Designing a nanobody against a DUF4259 protein

A tryptophan on the N-terminal loop is the landmark of this site on the target, a DUF4259 domain-containing protein from Intrasporangiaceae. The starting nanobody spans that loop and a neighbouring, largely hydrophobic helical surface. All structures and outcomes here are computed predictions about the interface, not measurements.

Target sequence: MGAWGTGPFQNDEALDFVAAVEEAGRSGRLGALGRPLEHVVRSGDYLIAPDVTEAVAAAGVVGAVLNPTESAGEPGLPEWAAQVPPERLDNELVELARRALRRALQPHDNEAYELWAEAGADAQWQDDVRRVLGWLGDRDD

Starting nanobody: QVQLVESGGGLVQPGRSLRLSCAASGYTSILYVVAWYRQAPGKQRELVASIFYDGISIYADSVKGRFTISRDNGKNTVYLQMNSLKPEDTAVYYCNVVFTNYWGQGTQVTVSS

The predicted pose of the binder on its target:
């Protein structure tokens, strides 16, 4: 539907997605997070805005689990993310999230980028995607 | 279902002002990021200004300093104050909830001596 900001959870698609991940239950959540990430990374074609926004939201949850300090207070961050132990996130999922965000940053064949650019907010959106990418960085520092 | 209604357009002389309104009904949250666009005959639709729910505003270079976008969330309305109007501002002005196919029907602004 719509967006109220450029943050990873500041749109209806992202909120619907994280609600669906919660409904998948504790045993299904990691698979549900992985699917939009895999889609964005593996696609050689044009990405529609829901694909990109779901991937950014999925990476946002993974990043928030890895870096609760940096993500604290993020608007719309689902509270259930705090229930996911960071050790449950294998390195493959985390690397998949990084790759998905790097793809989201590419303007080419990217409807989410095009819609934000039409509204003059592409730089703000890309800064928020980079901020989420930072959450996925170094948890030991 | 969201309906957007633009109003406030008209015929004015160069240097004068107009204030456009974009009133929404239906879902209040859908107006969080709203943009004004304009389209002159034979040209592509272009961004004029956009505004986030928290009031952060973005302007096209051609209107900076002359136009001001604002919102009254209690009235579900976004405004575009257009000062120092020029003939090149002549266009149909549309508002849109960003990331949606919700567009108003447009309001004509004509700046002519």
């Amino acid at each position: 539907m719509g967006a109220w900001g450029t943050g990873p959870f500041q749109n209806d698609e992202a909120l619907d997605f994280v609600a669906a991940v919660e409904e998948a239950g504790r045993s299904g959540r990691l698979g549900a997070l992985g699917r939009p990430l895999e889609h964005v990374v593996r696609s050689g074609d044009y990405l529609i805005a829901p694909d990109v926004t779901e991937a950014v939201a999925a990476a946002g949850v993974v990043g928030a689990v890895l870096n609760p300090t940096e993500s604290a207070g993020e608007p719309g961050l689902p509270e259930w993310a705090a229930q996911v132990p960071p050790e449950r996130l294998d390195n493959e999922l985390v690397e998949l999230a990084r790759r998905a965000l790097r793809r989201a940053l590419q303007p080419h064949d990217n409807e989410a980028y095009e819609l934000w650019a039409e509204a003059g907010a592409d730089a703000q959106w890309q800064d928020d995607v980079r901020r989420v990418l930072g959450w996925l960085g170094d948890r030991d520092d | 279902q969201v309906q957007l209604v633009e109003s406030g357009g008209g015929l004015v002389q160069p240097g004068r002002s107009l204030r456009l309104s974009c009133a929404a009904s239906g879902y209040t949250s859908i107006l969080y990021v709203v943009a004004w666009y304009r389209q002159a005959p034979g040209k592509q639709r272009e961004l004029v200004a956009s505004i986030f729910y928290d009031g952060i505003s973005i302007y096209a270079d051609s209107v900076k300093g002359r136009f001001t976008i604002s919102r009254d969330n209690g009235k579900n309305t976004v405004y575009l104050q257009m000062n120092s109007l020029k003939p090149e501002d002549t266009a149909v002005y549309y508002c849109n909830v960003v990331f949606t196919n919700y567009w108003g029907q447009g309001t004509q602004v004509t700046v002519s001596s």

Numbering is sequential along each chain, not by an antibody scheme. Each trial mutates the baseline, the best design so far.

Trial 1 is V33L+S50Y+Y102R. Binder Val33, in CDR1, shares a backbone hydrogen bond with target Ala3 and lies against Trp4 and Trp116. Ser50 in CDR2 bonds to the target's Ala119 backbone, and Tyr102 in CDR3 grazes its Met1. Predicted binding is far weaker. The nanobody cannot be placed reliably, so crowding by the larger residues at 33 and 50 is only a guess.

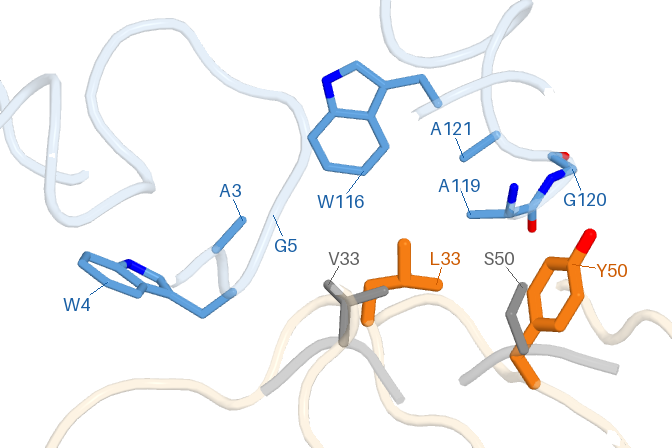
V33L+S50Y near target Ala3, Trp4, Trp116 and Ala119, with old side chains gray, new ones orange and target residues blue. Dashes in these pictures mark polar contacts in a single prediction; only those that persist from model to model count as bonds in the text.

Trial 2 is I30M+S50N+F99W. Ile30 in CDR1 has no settled contact, Ser50 bonds to target Ala119, and Phe99 in CDR3 sits among target Thr53, Ala112, Leu115 and Trp116. The design ranks lower. Met30 finds no steady partner, Asn50 keeps the bond and Trp99 adds target Ala49, so the contacts do not explain the drop.

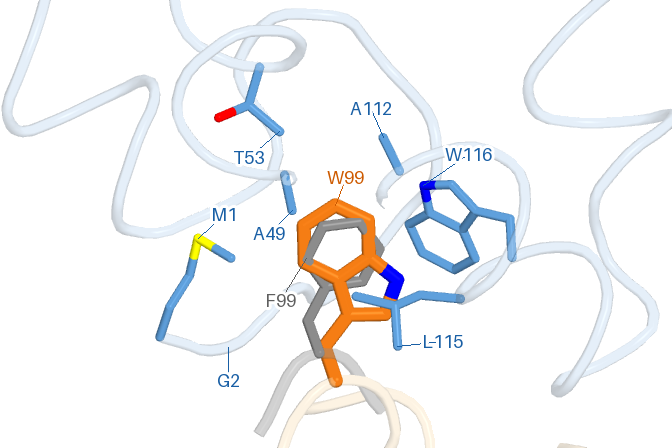
F99W beside target Ala49, Thr53, Leu115 and Trp116.

Trial 3 makes F99L alone, replacing the ring in that same patch. Predicted binding is essentially unchanged, and Phe99 stays. Leucine gives up target Thr53 and Ala112, reaches Ala3, and holds Leu115 and Trp116, which suggests that an aliphatic group can do the ring's job.

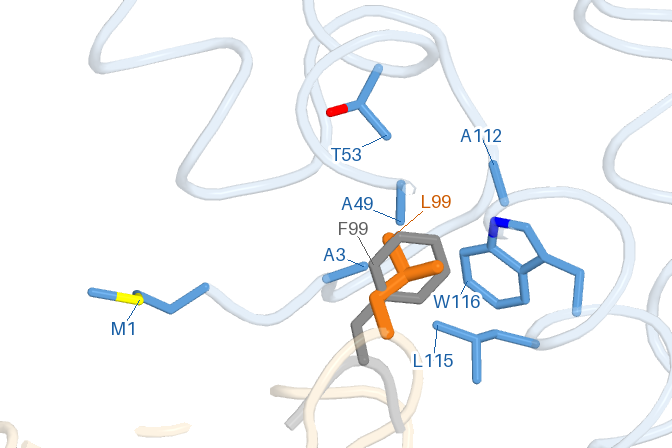
F99L beside target Ala3, Leu115 and Trp116.

Trial 4, L31N, changes a CDR1 leucine with no consistent target contact. The modelled interaction gets stronger, and Asn31 joins the baseline. It only brushes target Trp4, hardly an explanation; a polar residue may simply suit this part of the loop better.

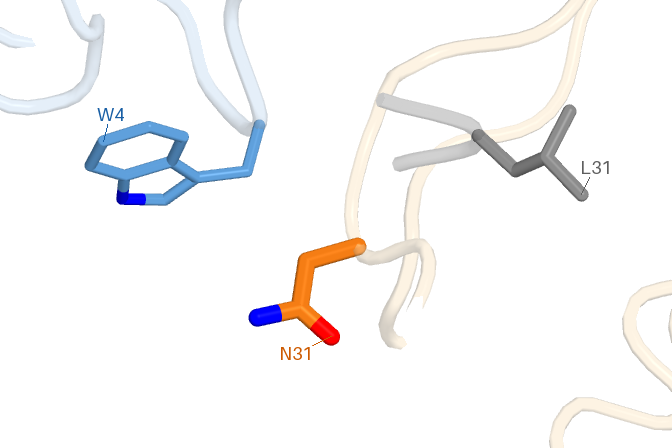
L31N near target Trp4, with the old binder laid onto the new pose.

Trial 5, Y53G, removes a CDR2 ring that just reaches target Trp4. This is predicted to stabilize the complex and is carried forward. Gly53 forms a backbone-to-backbone hydrogen bond with Trp4, and binder Ile30 now rests against that tryptophan too. Losing the side chain probably lets the two main chains approach.

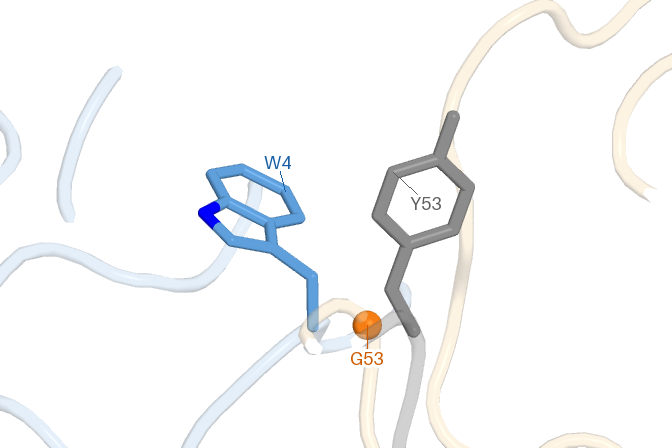
Y53G beside target Trp4.

Trial 6 is V33A+F52S+F99W. On the target, the valine touches Trp4 and Trp116, the CDR2 phenylalanine covers Gly5, Thr6 and Ala121, and the CDR3 one now meets Ala49, Ala112, Leu115 and Trp116. Predicted binding is weaker. Binder Ala33 keeps its backbone bond but loses Trp116, Ser52 merely skims Trp4, and Trp99 keeps the same partners. Lost hydrophobic packing is a plausible cause, though no one mutation can be blamed.

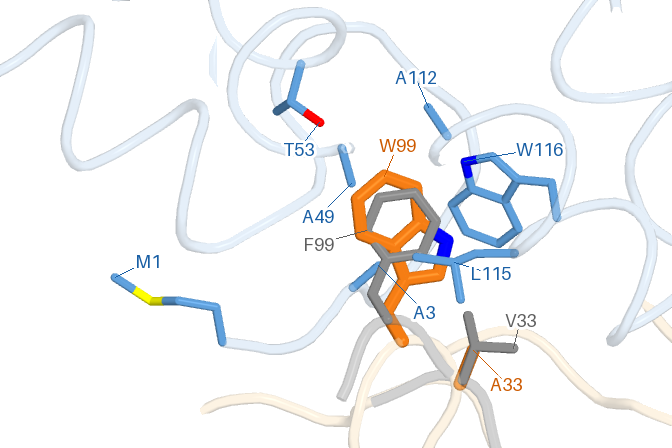
V33A+F99W near target Ala3, Ala112, Leu115 and Trp116.

Trial 7, I58N, replaces a CDR2 isoleucine lying over target Gly120 and Ala121. It ranks below the baseline. Asn58 hydrogen-bonds to target Gln124 instead, and binder Ser50 gains contact with Ala119. The new bond, which must compete with water, apparently does not repay the lost nonpolar cover.

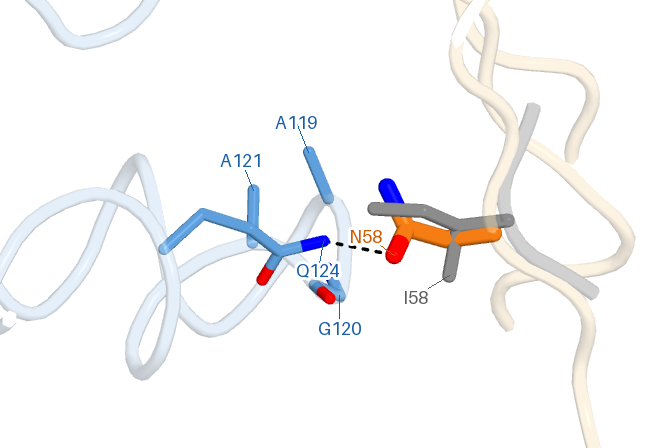
I58N near target Gly120, Ala121 and Gln124.

Trial 8, F99Y, adds a hydroxyl to the ring among target Ala49, Ala112, Leu115 and Trp116. The modelled interaction gets weaker. Yet tyrosine keeps those neighbours and bonds to target Thr53, while binder Phe52 picks up Trp116. Stripping water from the hydroxyl may cost more than its bond returns.

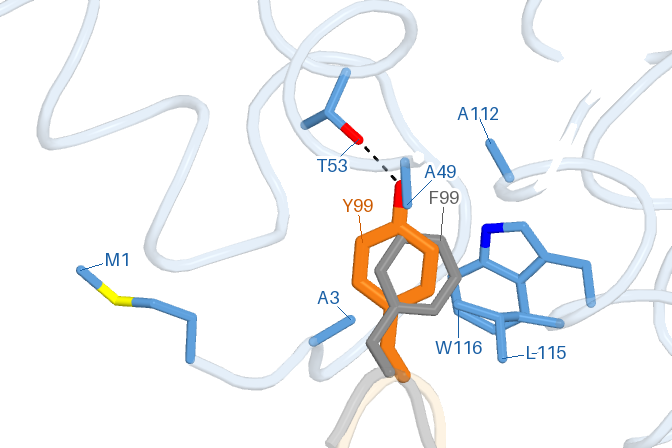
F99Y beside target Thr53, Leu115 and Trp116.

Trial 9, G53I, puts a branched side chain where the binder's backbone bonds to that of target Trp4. The mutation is predicted to destabilize the complex. Ile53 touches Trp4, but the bond and Ile30's contact disappear, although binder Phe52 gains Trp116. The side chain seems to hold the backbones apart.

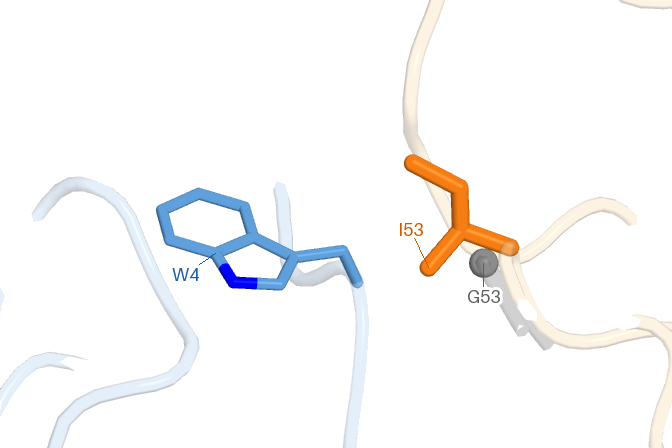
G53I beside target Trp4.

Trial 10, S50M, replaces the serine bonded to the target's Ala119 backbone. The design ranks far lower. Methionine touches Ala119 without that bond, binder Val33 loses target Trp116, and Phe52 loses target Thr6 and Ala121. A long side chain here probably wedges the surrounding interface open.

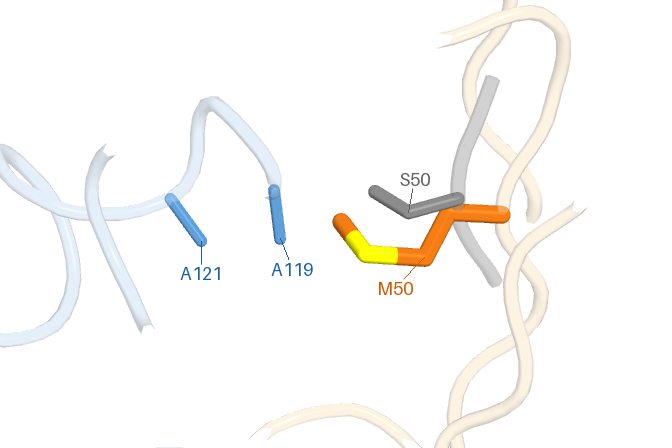
S50M beside target Ala119 and Ala121.

Trial 11 is N31W+V33F+F99L. Binder Asn31 brushes target Trp4, Val33 meets Trp4 and Trp116, and Phe99 occupies the patch around Leu115. Predicted binding is much weaker. Trp31 still only grazes Trp4, Phe33 extends to target Ala121, and Leu99 reaches target Ala3 and Asn11. CDR3 gains further contacts with the target's N-terminus while CDR2 loses some at Gly120 and Ala121. Since F99L was neutral earlier, bulk at 33 is a reasonable but unproven suspect.

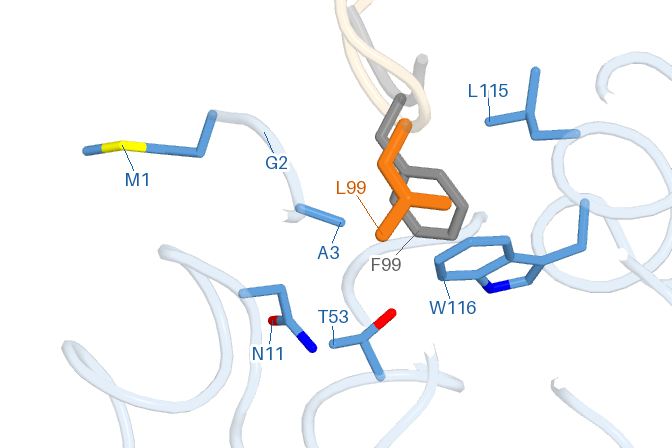
F99L near target Ala3, Asn11, Leu115 and Trp116.

Trial 12, Y32E, changes a CDR1 tyrosine that lies along target Gly2, Ala3 and Trp4 and hydrogen-bonds to Asp12. The modelled interaction weakens. Glu32 keeps Gly2 and Ala3 but loses the bond, and both it and binder Ile30 come off Trp4. Its negative charge also sits near Asp12, so repulsion likely compounds the lost packing.

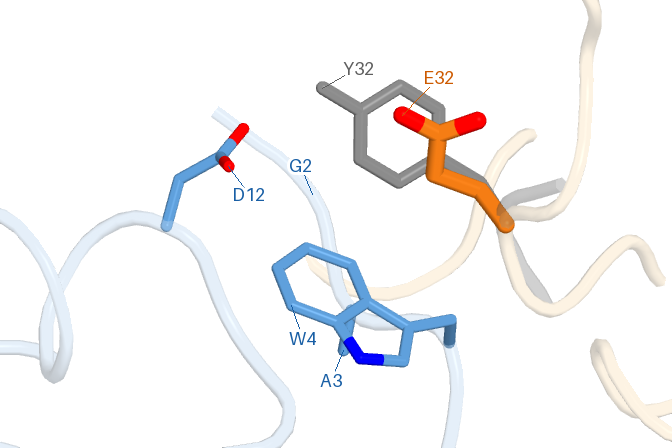
Y32E beside target Gly2, Ala3, Trp4 and Asp12.

Trial 13, G53W, swaps the glycine bonded to target Trp4 for a large aromatic residue. This ranks lower. Trp53 leans on Trp4, but the backbone bond and binder Ile30's contact go, as with isoleucine. Side-chain contact looks like a poor substitute for close approach.

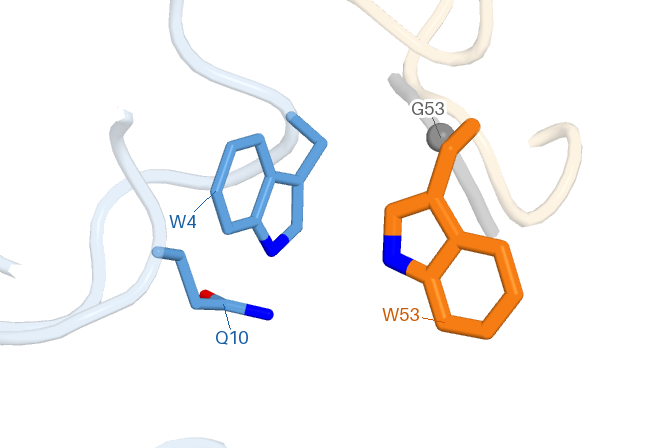
G53W near target Trp4 and Gln10.

Trial 14 is F52L+I56T+N101E. Binder Phe52 covers target Gly5, Thr6 and Ala121, while Ile56 in CDR2 and Asn101 in CDR3 have no persistent contacts. Predicted binding is stronger, and all three enter the baseline. Leu52 only skims target Trp4, Thr56 and Glu101 remain unengaged, and binder Val33 gains packing against Ala3. These contacts do not clearly account for the gain, and the credit cannot be divided.

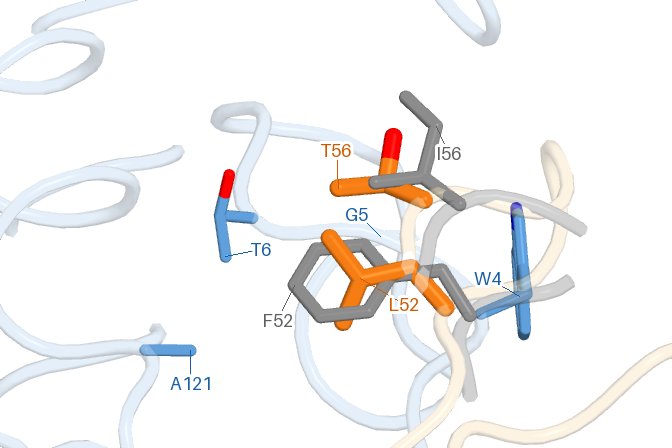
F52L+I56T near target Trp4, Gly5, Thr6 and Ala121.

Trial 15, G53T, puts a small polar side chain on the residue paired with the target's Trp4 backbone. The modelled interaction gets far weaker. The threonine touches Trp4 and bonds to its backbone, but the bond between main chains is gone, as is the packing of binder Ile30 against Trp4 and Val33 against Ala3. With tyrosine, isoleucine and tryptophan also ranking below glycine, having a side chain at all seems to be the problem.

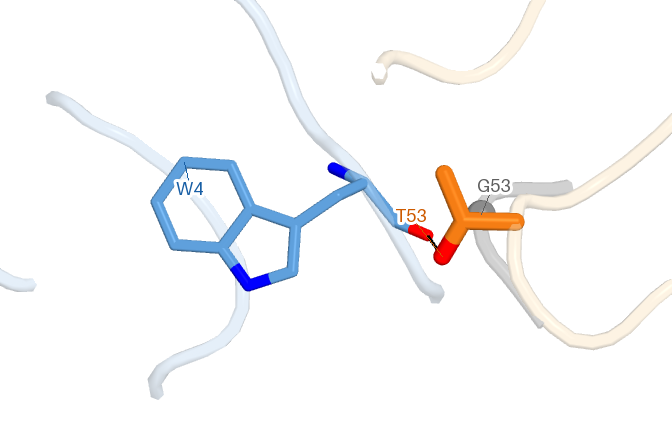
G53T beside target Trp4.

Trial 16, F99V, shortens the residue now touching target Ala112, Leu115 and Trp116. It is predicted to destabilize the complex. Valine meets only target Met1 and Leu115, and framework Tyr37 loses its bond to the target's Glu118 backbone. Unlike leucine, valine appears too short to reach Trp116.

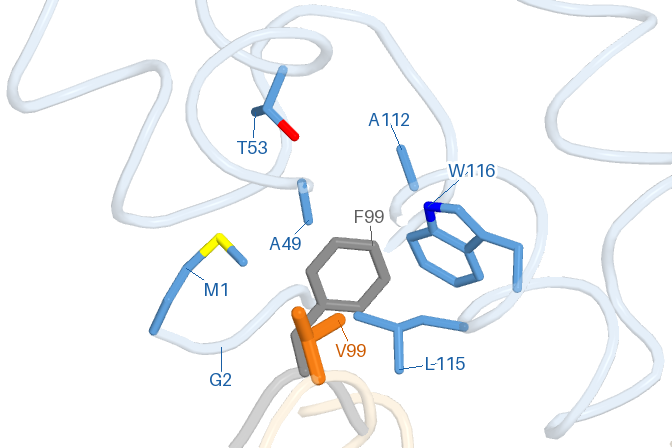
F99V near target Met1, Ala112, Leu115 and Trp116.

The best design is the one from trial 14, carrying L31N+F52L+Y53G+I56T+N101E. It ranks far higher than the start, with a confidently predicted interface.

Final nanobody: QVQLVESGGGLVQPGRSLRLSCAASGYTSINYVVAWYRQAPGKQRELVASILGDGTSIYADSVKGRFTISRDNGKNTVYLQMNSLKPEDTAVYYCNVVFTEYWGQGTQVTVSS

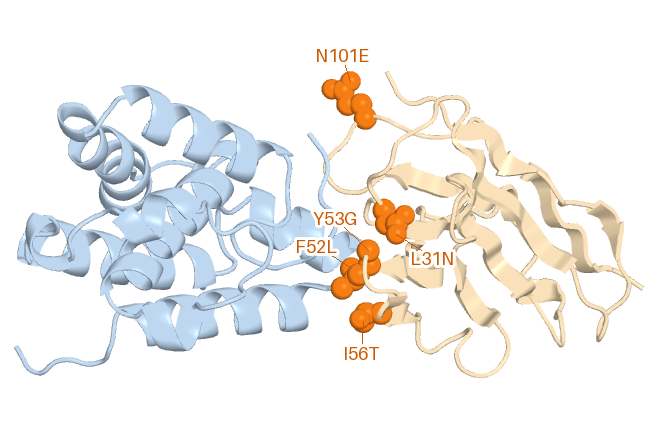
The final complex, with the target pale blue, the binder pale orange and side chains that differ from the start as orange spheres.

At the target's N-terminal loop, the predictions favor close backbone pairing: binder Val33 with Ala3, and Gly53 with Trp4. Binder Ile30, Tyr32 and Val33 gather around that tryptophan, with the tyrosine also bonding to target Asp12. Asparagine is preferred to leucine at binder position 31. Valine looks well sized for 33, though its alternatives appear only in combinations, and Leu52, Thr56 and Glu101 are supported only as a set.

On the helical side, they favor a small hydrogen-bonding serine at binder position 50, a hydrophobic residue at 58 over target Gly120 and Ala121, and phenylalanine, or perhaps leucine, at 99 against target Leu115 and Trp116. Binder Tyr37, Leu47 and Val98, never varied, complete the contact around target Glu118 and Ala119. The predictions disfavor a side chain at binder position 53, bulk at 50, negative charge at 32, a short residue at 99, and polar replacements at 58 or 99, even when these add a hydrogen bond.